The starting design was a 63-residue helical minibinder, modelled against a lysozyme from Pseudomonadota. It sat mainly against one helix of the enzyme and the loops nearby. All the structures and binding outcomes described here came from computation, and none was measured.

Target sequence: MSKLLDLIKHHEGVVKHAYQDSRSYWTIGCGRLVDEKLGGGLSDDEIDYLLANDVARCENEAVQYPFYAKMDEARKAVIISMLFNLGKPRFDQFQNMQAALLVGDYELAANEMVRGSNGGRSRWAEQVGKRADDLANMMRSGEWH

Starting binder sequence: SRYREMRRFLGPMADEPVRIMLRKLGLEEYADDIIRALDRDEEPADPEVRAALDRLYRAAAEN

Predicted structure:
Amino acid sequence: MSKLLDLIKHHEGVVKHAYQDSRSYWTIGCGRLVDEKLGGGLSDDEIDYLLANDVARCENEAVQYPFYAKMDEARKAVIISMLFNLGKPRFDQFQNMQAALLVGDYELAANEMVRGSNGGRSRWAEQVGKRADDLANMMRSGEWH
Amino acid sequence: SRYREMRRFLGPMADEPVRIMLRKLGLEEYADDIIRALDRDEEPADPEVRAALDRLYRAAAEN
Repeated sequence: MSKLLDLIKHHEGVVKHAYQDSRSYWTIGCGRLVDEKLGGGLSDDEIDYLLANDVARCENEAVQYPFYAKMDEARKAVIISMLFNLGKPRFDQFQNMQAALLVGDYELAANEMVRGSNGGRSRWAEQVGKRADDLANMMRSGEWH
Repeated sequence: SRYREMRRFLGPMADEPVRIMLRKLGLEEYADDIIRALDRDEEPADPEVRAALDRLYRAAAEN
């Protein structure tokens, strides 16, 4: 690491969470302004980097499920998308979906993604709307939409 | 061994999806013993439990 980077980290600090600076503007890292009021934020390259890291974390979770490796790429993307949106604890609440996935019944799995315990829509499907329907259609078909 | 193969594949699954699938296969009476065997890495002594585990494994791995 260059001596310049070390100097700046020493002077600015390294903060892993969002915080307000002395003027109450949102900041993160080594003094990076992210408050929109002053034109702060992330570049496209930085957004892509964070997304790739977050997807990789979801992939590391996904491969632990025995049903994941045998899926086509579109259905794998459905699993990754659910883990990304819900996190593992909420994804694991979809017990009927996971039972269907275990035996390769993707039509049933898709139905259980959007079906709630009361016969209506699942809480997740209500919260994310069309996104859940699009993902369920990908699960049914094994095709990207 | 076949038991070790089945446990390697099924052991990572949470208990409730396994129970749900066993119920659908008509094997719910063996669910407690199967889950215990998967958790403990101990092949079941009861041949009926071994057969039920094998049916679950075939449904999951060989469909």

From the binder's first helix, F9 rested on the target's P66 and L10 on its L102. M13, in the loop that followed, lay against P66, F67 and L102. The binder's second helix ran along the target helix, with E16 on Q95, P17 on Q95, Q98 and A99, I20 on Q95, N96 and A99, and M21 on A99 and V103. Near the binder's C-terminus, A60 touched L102 and made a backbone hydrogen bond to K70, while N63 lay against V103 and hydrogen-bonded to its backbone.

Each mutant was made from the baseline, meaning the best design so far, and compared with it. Substitutions always refer to binder residues.

The first mutant, M13F, put an aromatic ring in place of the methionine that touched the target's P66, F67 and L102. It was predicted to diminish binding, and the starting design remained the baseline. No reliable placement on the target emerged. Methionine can bend to fit its surroundings, and a rigid ring may have been hard to accommodate with the loop seated as it was in this design.

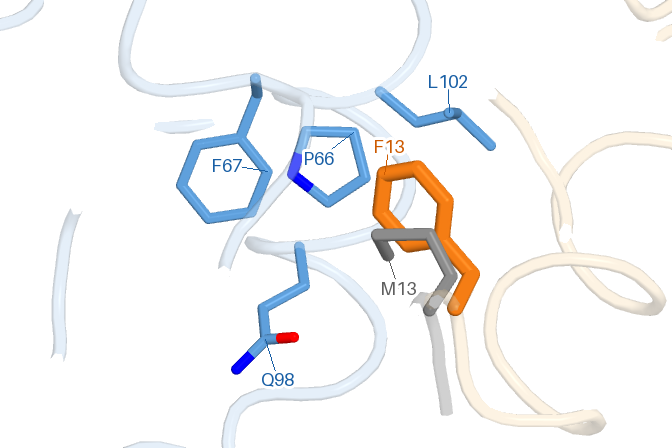
M13F is shown near the target's P66, F67, Q98 and L102, with the old side chain gray, the new one orange and target residues blue, as in the other close-ups. Each close-up shows one of several predicted models, with close polar atoms joined by dashes; the text goes by what most predictions agree on, which may be fewer bonds.

L10F enlarged a leucine in the first helix that had been resting on the target's L102. Predicted binding diminished, and the substitution was dropped. The model could not settle on how this mutant docked, leaving no new contacts to inspect. Both residues are hydrophobic, so the likelier difficulty was the size and flat shape of the ring.

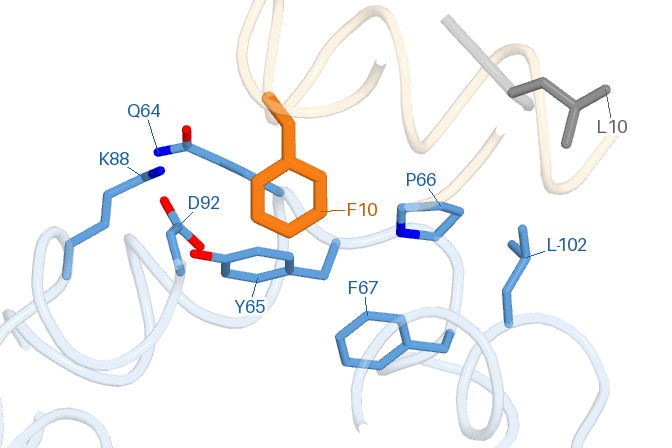
L10F is overlaid on the earlier design's pose, with target residues including Y65, P66, F67 and L102.

A14R placed a long, positively charged side chain at a loop position where alanine had made no consistent contact with the target. This was predicted to boost binding, and the mutant became the baseline. R14 lay against the target's Q95 and formed a backbone hydrogen bond with it, and the whole binder shifted. M6 now reached P66, and F9 added Y65 and L102 to its contacts. Meanwhile L10 left L102, and M13 left P66 and F67. Arginine offers both a long stem to pack against and a polar tip, which plausibly suited a glutamine, although the benefit could equally have come from the wider rearrangement.

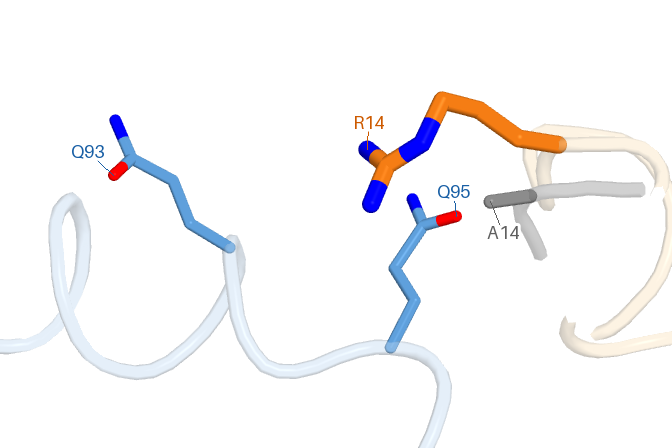
A14R is shown beside the target's Q93 and Q95, with the old binder overlaid on the new pose.

In this new baseline, E16 of the second helix only grazed the target's N96. E16D kept its negative charge and shortened it by one carbon. The substitution was predicted to diminish binding sharply and was discarded. The mutant had no dependable docked position, and so faint a contact hardly explained the loss. Aspartate is less favorable within a helix than glutamate, so the cause may have lain in the binder's own structure.

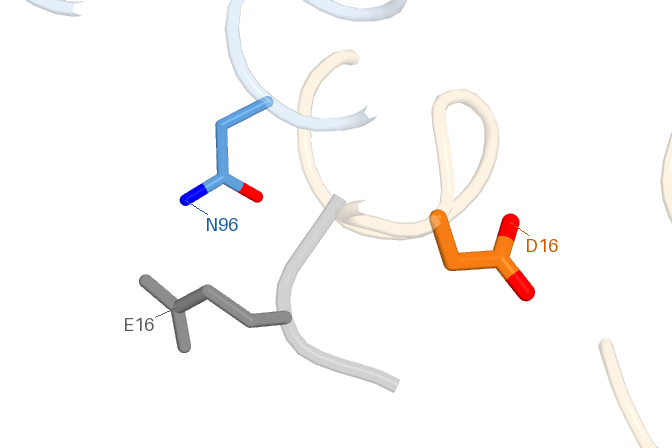
E16D is overlaid on the earlier design's pose, next to the target's N96.

F9H exchanged one ring for another at the position that now touched the target's Y65, P66 and L102. Here the prediction was for greatly diminished binding, so F9 stayed. The model found no convincing arrangement of the two proteins. Histidine is smaller and more polar than phenylalanine, and its ring nitrogens need hydrogen-bond partners that this largely nonpolar patch probably could not supply.

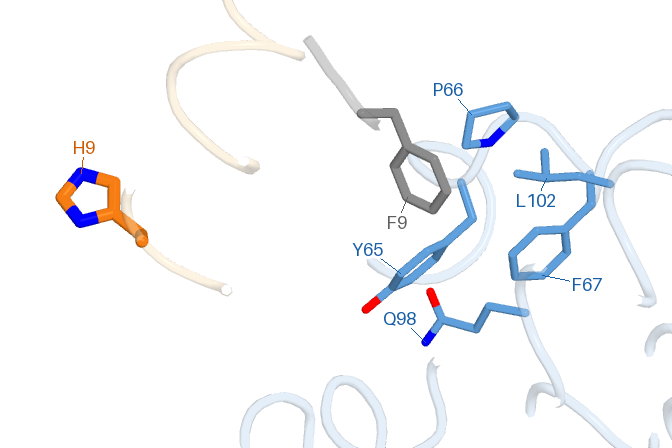
F9H is overlaid on the earlier design's pose, among the target's Y65, P66, F67, Q98 and L102.

P17L replaced the proline early in the second helix, which lay against the target's Q95 and N96. Binding was predicted to diminish steeply, and the baseline was kept. The mutant's position on the target was uncertain. Proline is compact, restrains the backbone and often sits comfortably in the first turn of a helix. Leucine may have removed that restraint while pushing too much bulk into a close approach between the proteins.

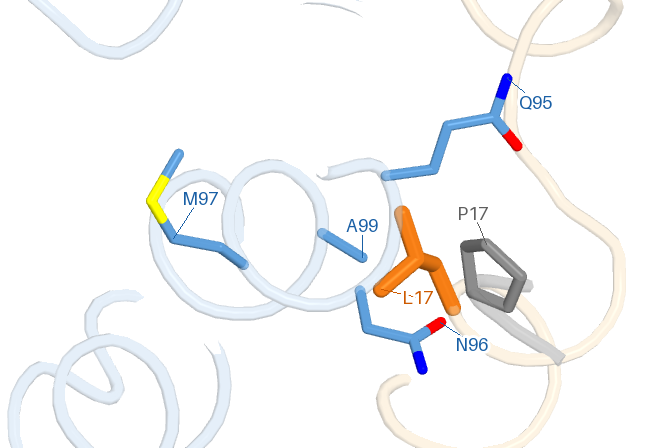
P17L is overlaid on the earlier design's pose, near the target's Q95, N96, M97 and A99.

F9S returned to the phenylalanine on the target's Y65, P66 and L102, this time substituting a small hydroxyl-bearing residue. It was predicted to diminish binding by a wide margin and was not retained. Again no trustworthy complex was obtained. Taken with the histidine mutant, this suggested that the patch needed a sizeable nonpolar side chain, since neither a polar ring nor a small polar group could stand in.

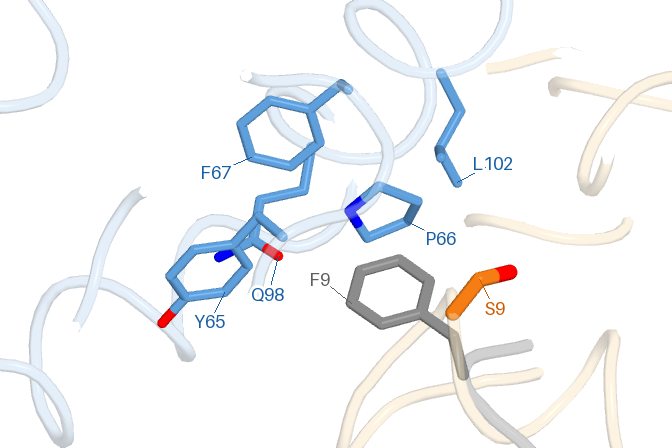
F9S is shown with the target's Y65, P66, F67, Q98 and L102.

I20S introduced serine in the second helix, where the branched isoleucine had pressed against the target's N96. Greatly diminished binding was predicted, and I20 was kept. The model could not place this mutant with any assurance. Although asparagine is polar, its neighbors across an interface need not be. Isoleucine probably supplied close packing that serine was too short to reproduce, and it may also have supported the helix better.

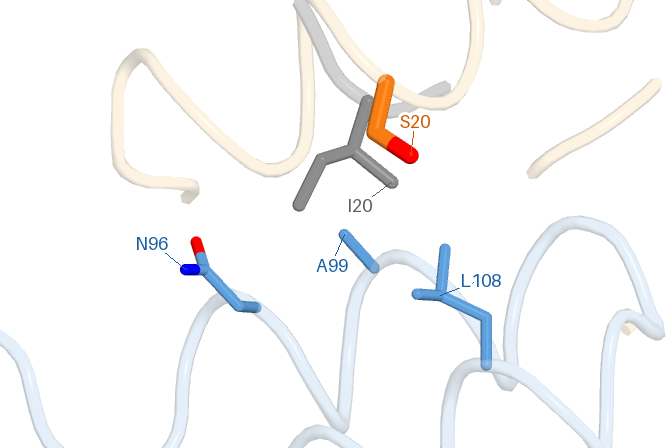
I20S is overlaid on the earlier design's pose, facing the target's N96, A99 and L108.

A61Q lengthened a residue in the fourth helix that, in the baseline, made a backbone hydrogen bond to the target's K70. The change was predicted to diminish binding and was set aside. No well-defined docking resulted. Glutamine has the same backbone groups as alanine, so the earlier contact did not account for this outcome.

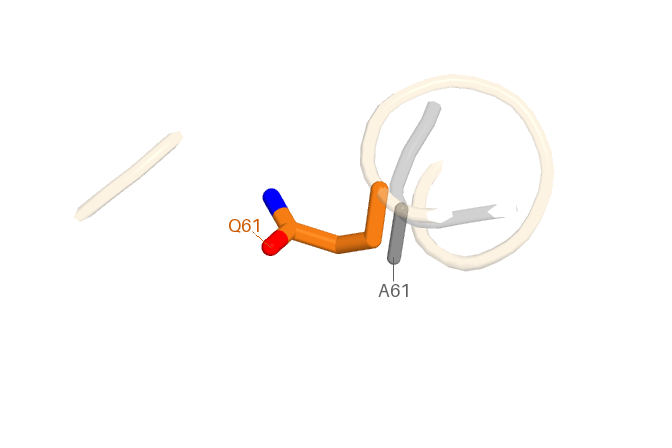
A61Q is shown with no target residue close enough to be drawn.

P12S changed the proline at the end of the first helix, which only brushed the target's Q95. The model predicted a boost in binding, and the serine joined R14 in the baseline. S12 itself still made only marginal contact with Q95. The difference appeared next door, where the binder's M13 gained contacts with Q95, Q98 and A99. Releasing the proline's hold on the backbone probably let the loop settle against the target helix, an example of how a substitution can act through a neighbor.

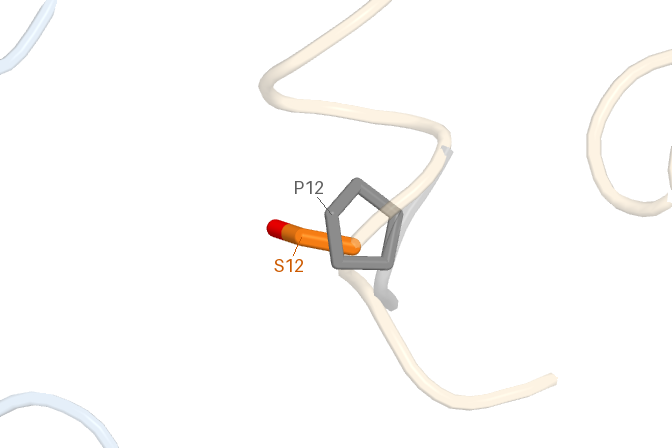
P12S is shown without target residues, none being near enough to draw.

M13F was then made in the baseline carrying S12 and R14, where the methionine lay on the target's Q95, Q98 and A99. It was predicted to boost binding strongly and was carried forward. F13 kept those contacts and also reached L102. Its broad face could plausibly cover the small A99, the leucine and the carbon stems of the glutamines together.

The same substitution had diminished predicted binding in the starting design, where residue 13 faced P66 and F67. The intervening substitutions had given it different surroundings, which likely explained the reversal. A verdict on a side chain therefore depended on the pose in which it was tested.

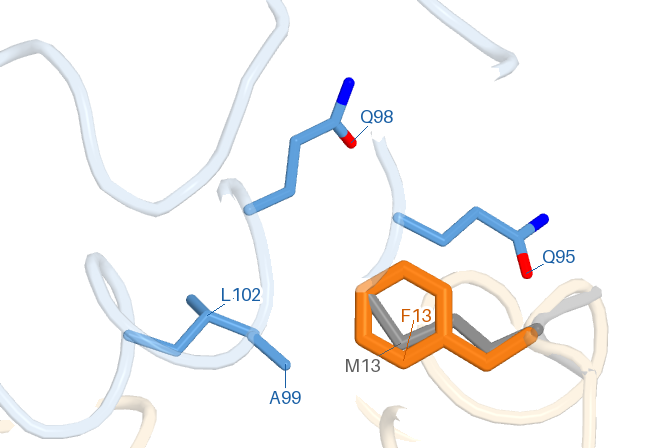
M13F is shown against the target's Q95, Q98, A99 and L102.

K24R swapped one positive residue for another in the second helix. The lysine had touched the target's V103 and D105 and formed a salt bridge with the latter. Predicted binding was essentially unchanged, so the baseline kept K24. Arginine reproduced both the packing and the salt bridge, suggesting that either long, basic side chain could serve at this edge of the site.

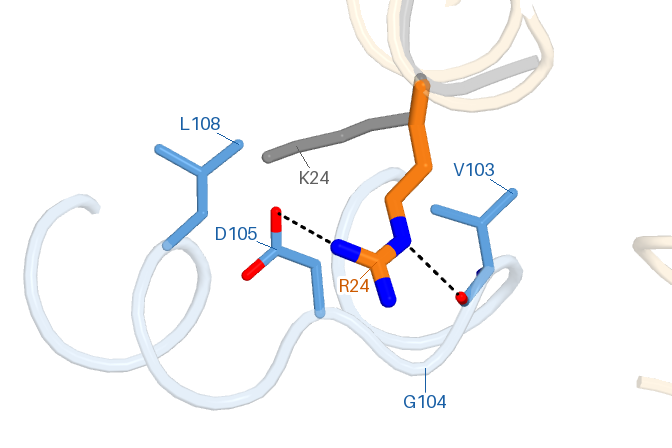
K24R is shown beside the target's V103, G104, D105 and L108.

N63L made the binder's C-terminal residue hydrophobic, replacing an asparagine that rested on the target's V103. This mutant was predicted to diminish binding and was passed over. L63 held no lasting contact with the target. Leucine might seem a natural partner for valine, but a chain end is mobile and exposed, and a polar residue may have been better suited to that setting.

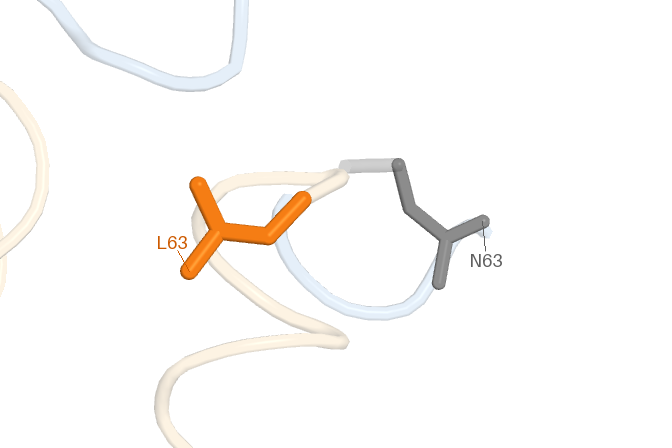
N63L is shown with the old binder overlaid on the new pose and no target residue within drawing range.

F13Y added a hydroxyl to the ring that covered the target's Q95, Q98, A99 and L102. The addition was predicted to diminish binding, and phenylalanine stayed. Y13 still touched Q95 and L102 but lost Q98 and A99. Elsewhere the binder's L25 gained a contact with V103, evidently without making up the difference. The hydroxyl probably needed room or access to water, tilting the ring away from its close fit.

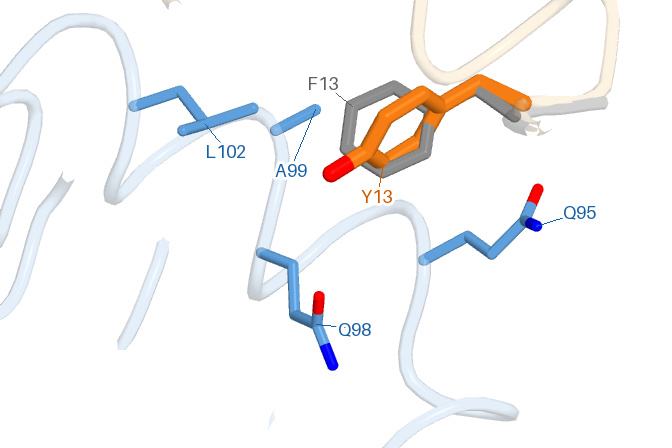
F13Y is shown with the target's Q95, Q98, A99 and L102.

N63H put a polar ring in place of the terminal asparagine on the target's V103. The prediction left binding about where it had been, and N63 was retained. H63 made only glancing contacts with K70, L102, V103 and G104. That histidine was tolerated where leucine had not been fitted a preference for polarity here, without any need for a tight fit.

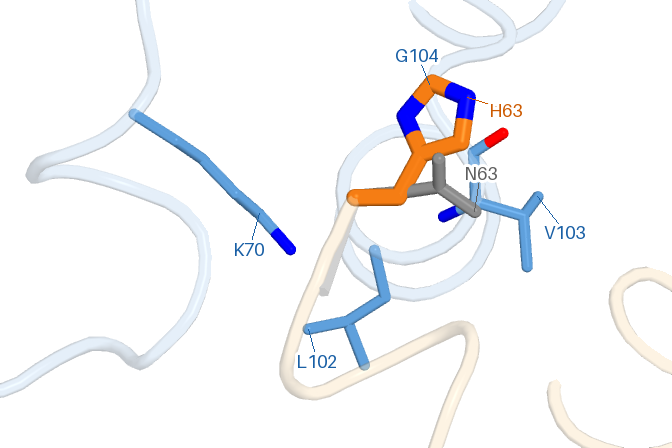
N63H is shown near the target's K70, L102, V103 and G104.

F13A cut the side chain lying across the target's Q95, Q98, A99 and L102 down to a methyl group. A large drop in binding was predicted, and the baseline stood. The model no longer gave a credible docked structure. Alanine presumably left bare the surface that the ring had covered. In this pose, phenylalanine thus fared better than flexible methionine, more polar tyrosine and tiny alanine.

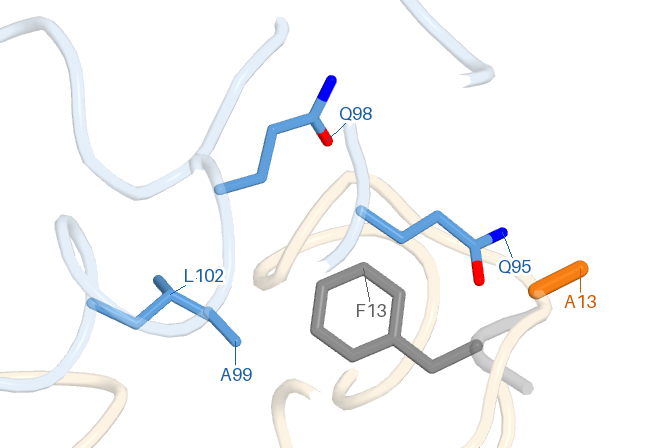
F13A is overlaid on the earlier design's pose, by the target's Q95, Q98, A99 and L102.

The best design overall carried P12S, M13F and A14R. It was predicted to bind far better than the starting design, and its interface was modelled with confidence.

Final binder sequence: SRYREMRRFLGSFRDEPVRIMLRKLGLEEYADDIIRALDRDEEPADPEVRAALDRLYRAAAEN

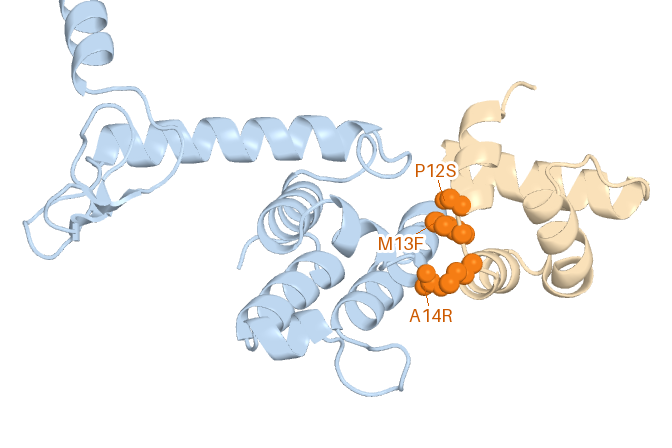
The whole final complex is shown with the target pale blue, the binder pale orange and the side chains that differ from the start as orange spheres.

Taken together, the predictions favored a binder that covered the target's nonpolar surface with two phenylalanines. F9 lay on Y65, P66 and L102, with M6 also on P66, while F13 spanned Q95, Q98, A99 and L102. The advantage of F13 appeared only after serine at 12 and arginine at 14 had been introduced and the loop had moved. In the final model, both of those residues made backbone hydrogen bonds to the target's Q95, and R14 added a further hydrogen bond to it.

Along the second helix, the predictions favored glutamate at 16, compact proline at 17 against Q95 and N96, and hydrophobic isoleucine at 20 against N96. M21, which was never varied, covered A99, L102 and V103. At the rim, either lysine or arginine at 24 paired with the target's D105, A60 touched L102 and hydrogen-bonded to K70 through the backbone, and a polar residue suited position 63.

The changes to avoid, by these predictions, were polar or small residues at 9 and 13, serine at 20, aspartate at 16, leucine at 17 or 63, and glutamine at 61, along with phenylalanine at 10 in the starting pose. Added hydrophobic bulk was favored only where the pose offered it a matching surface on the target.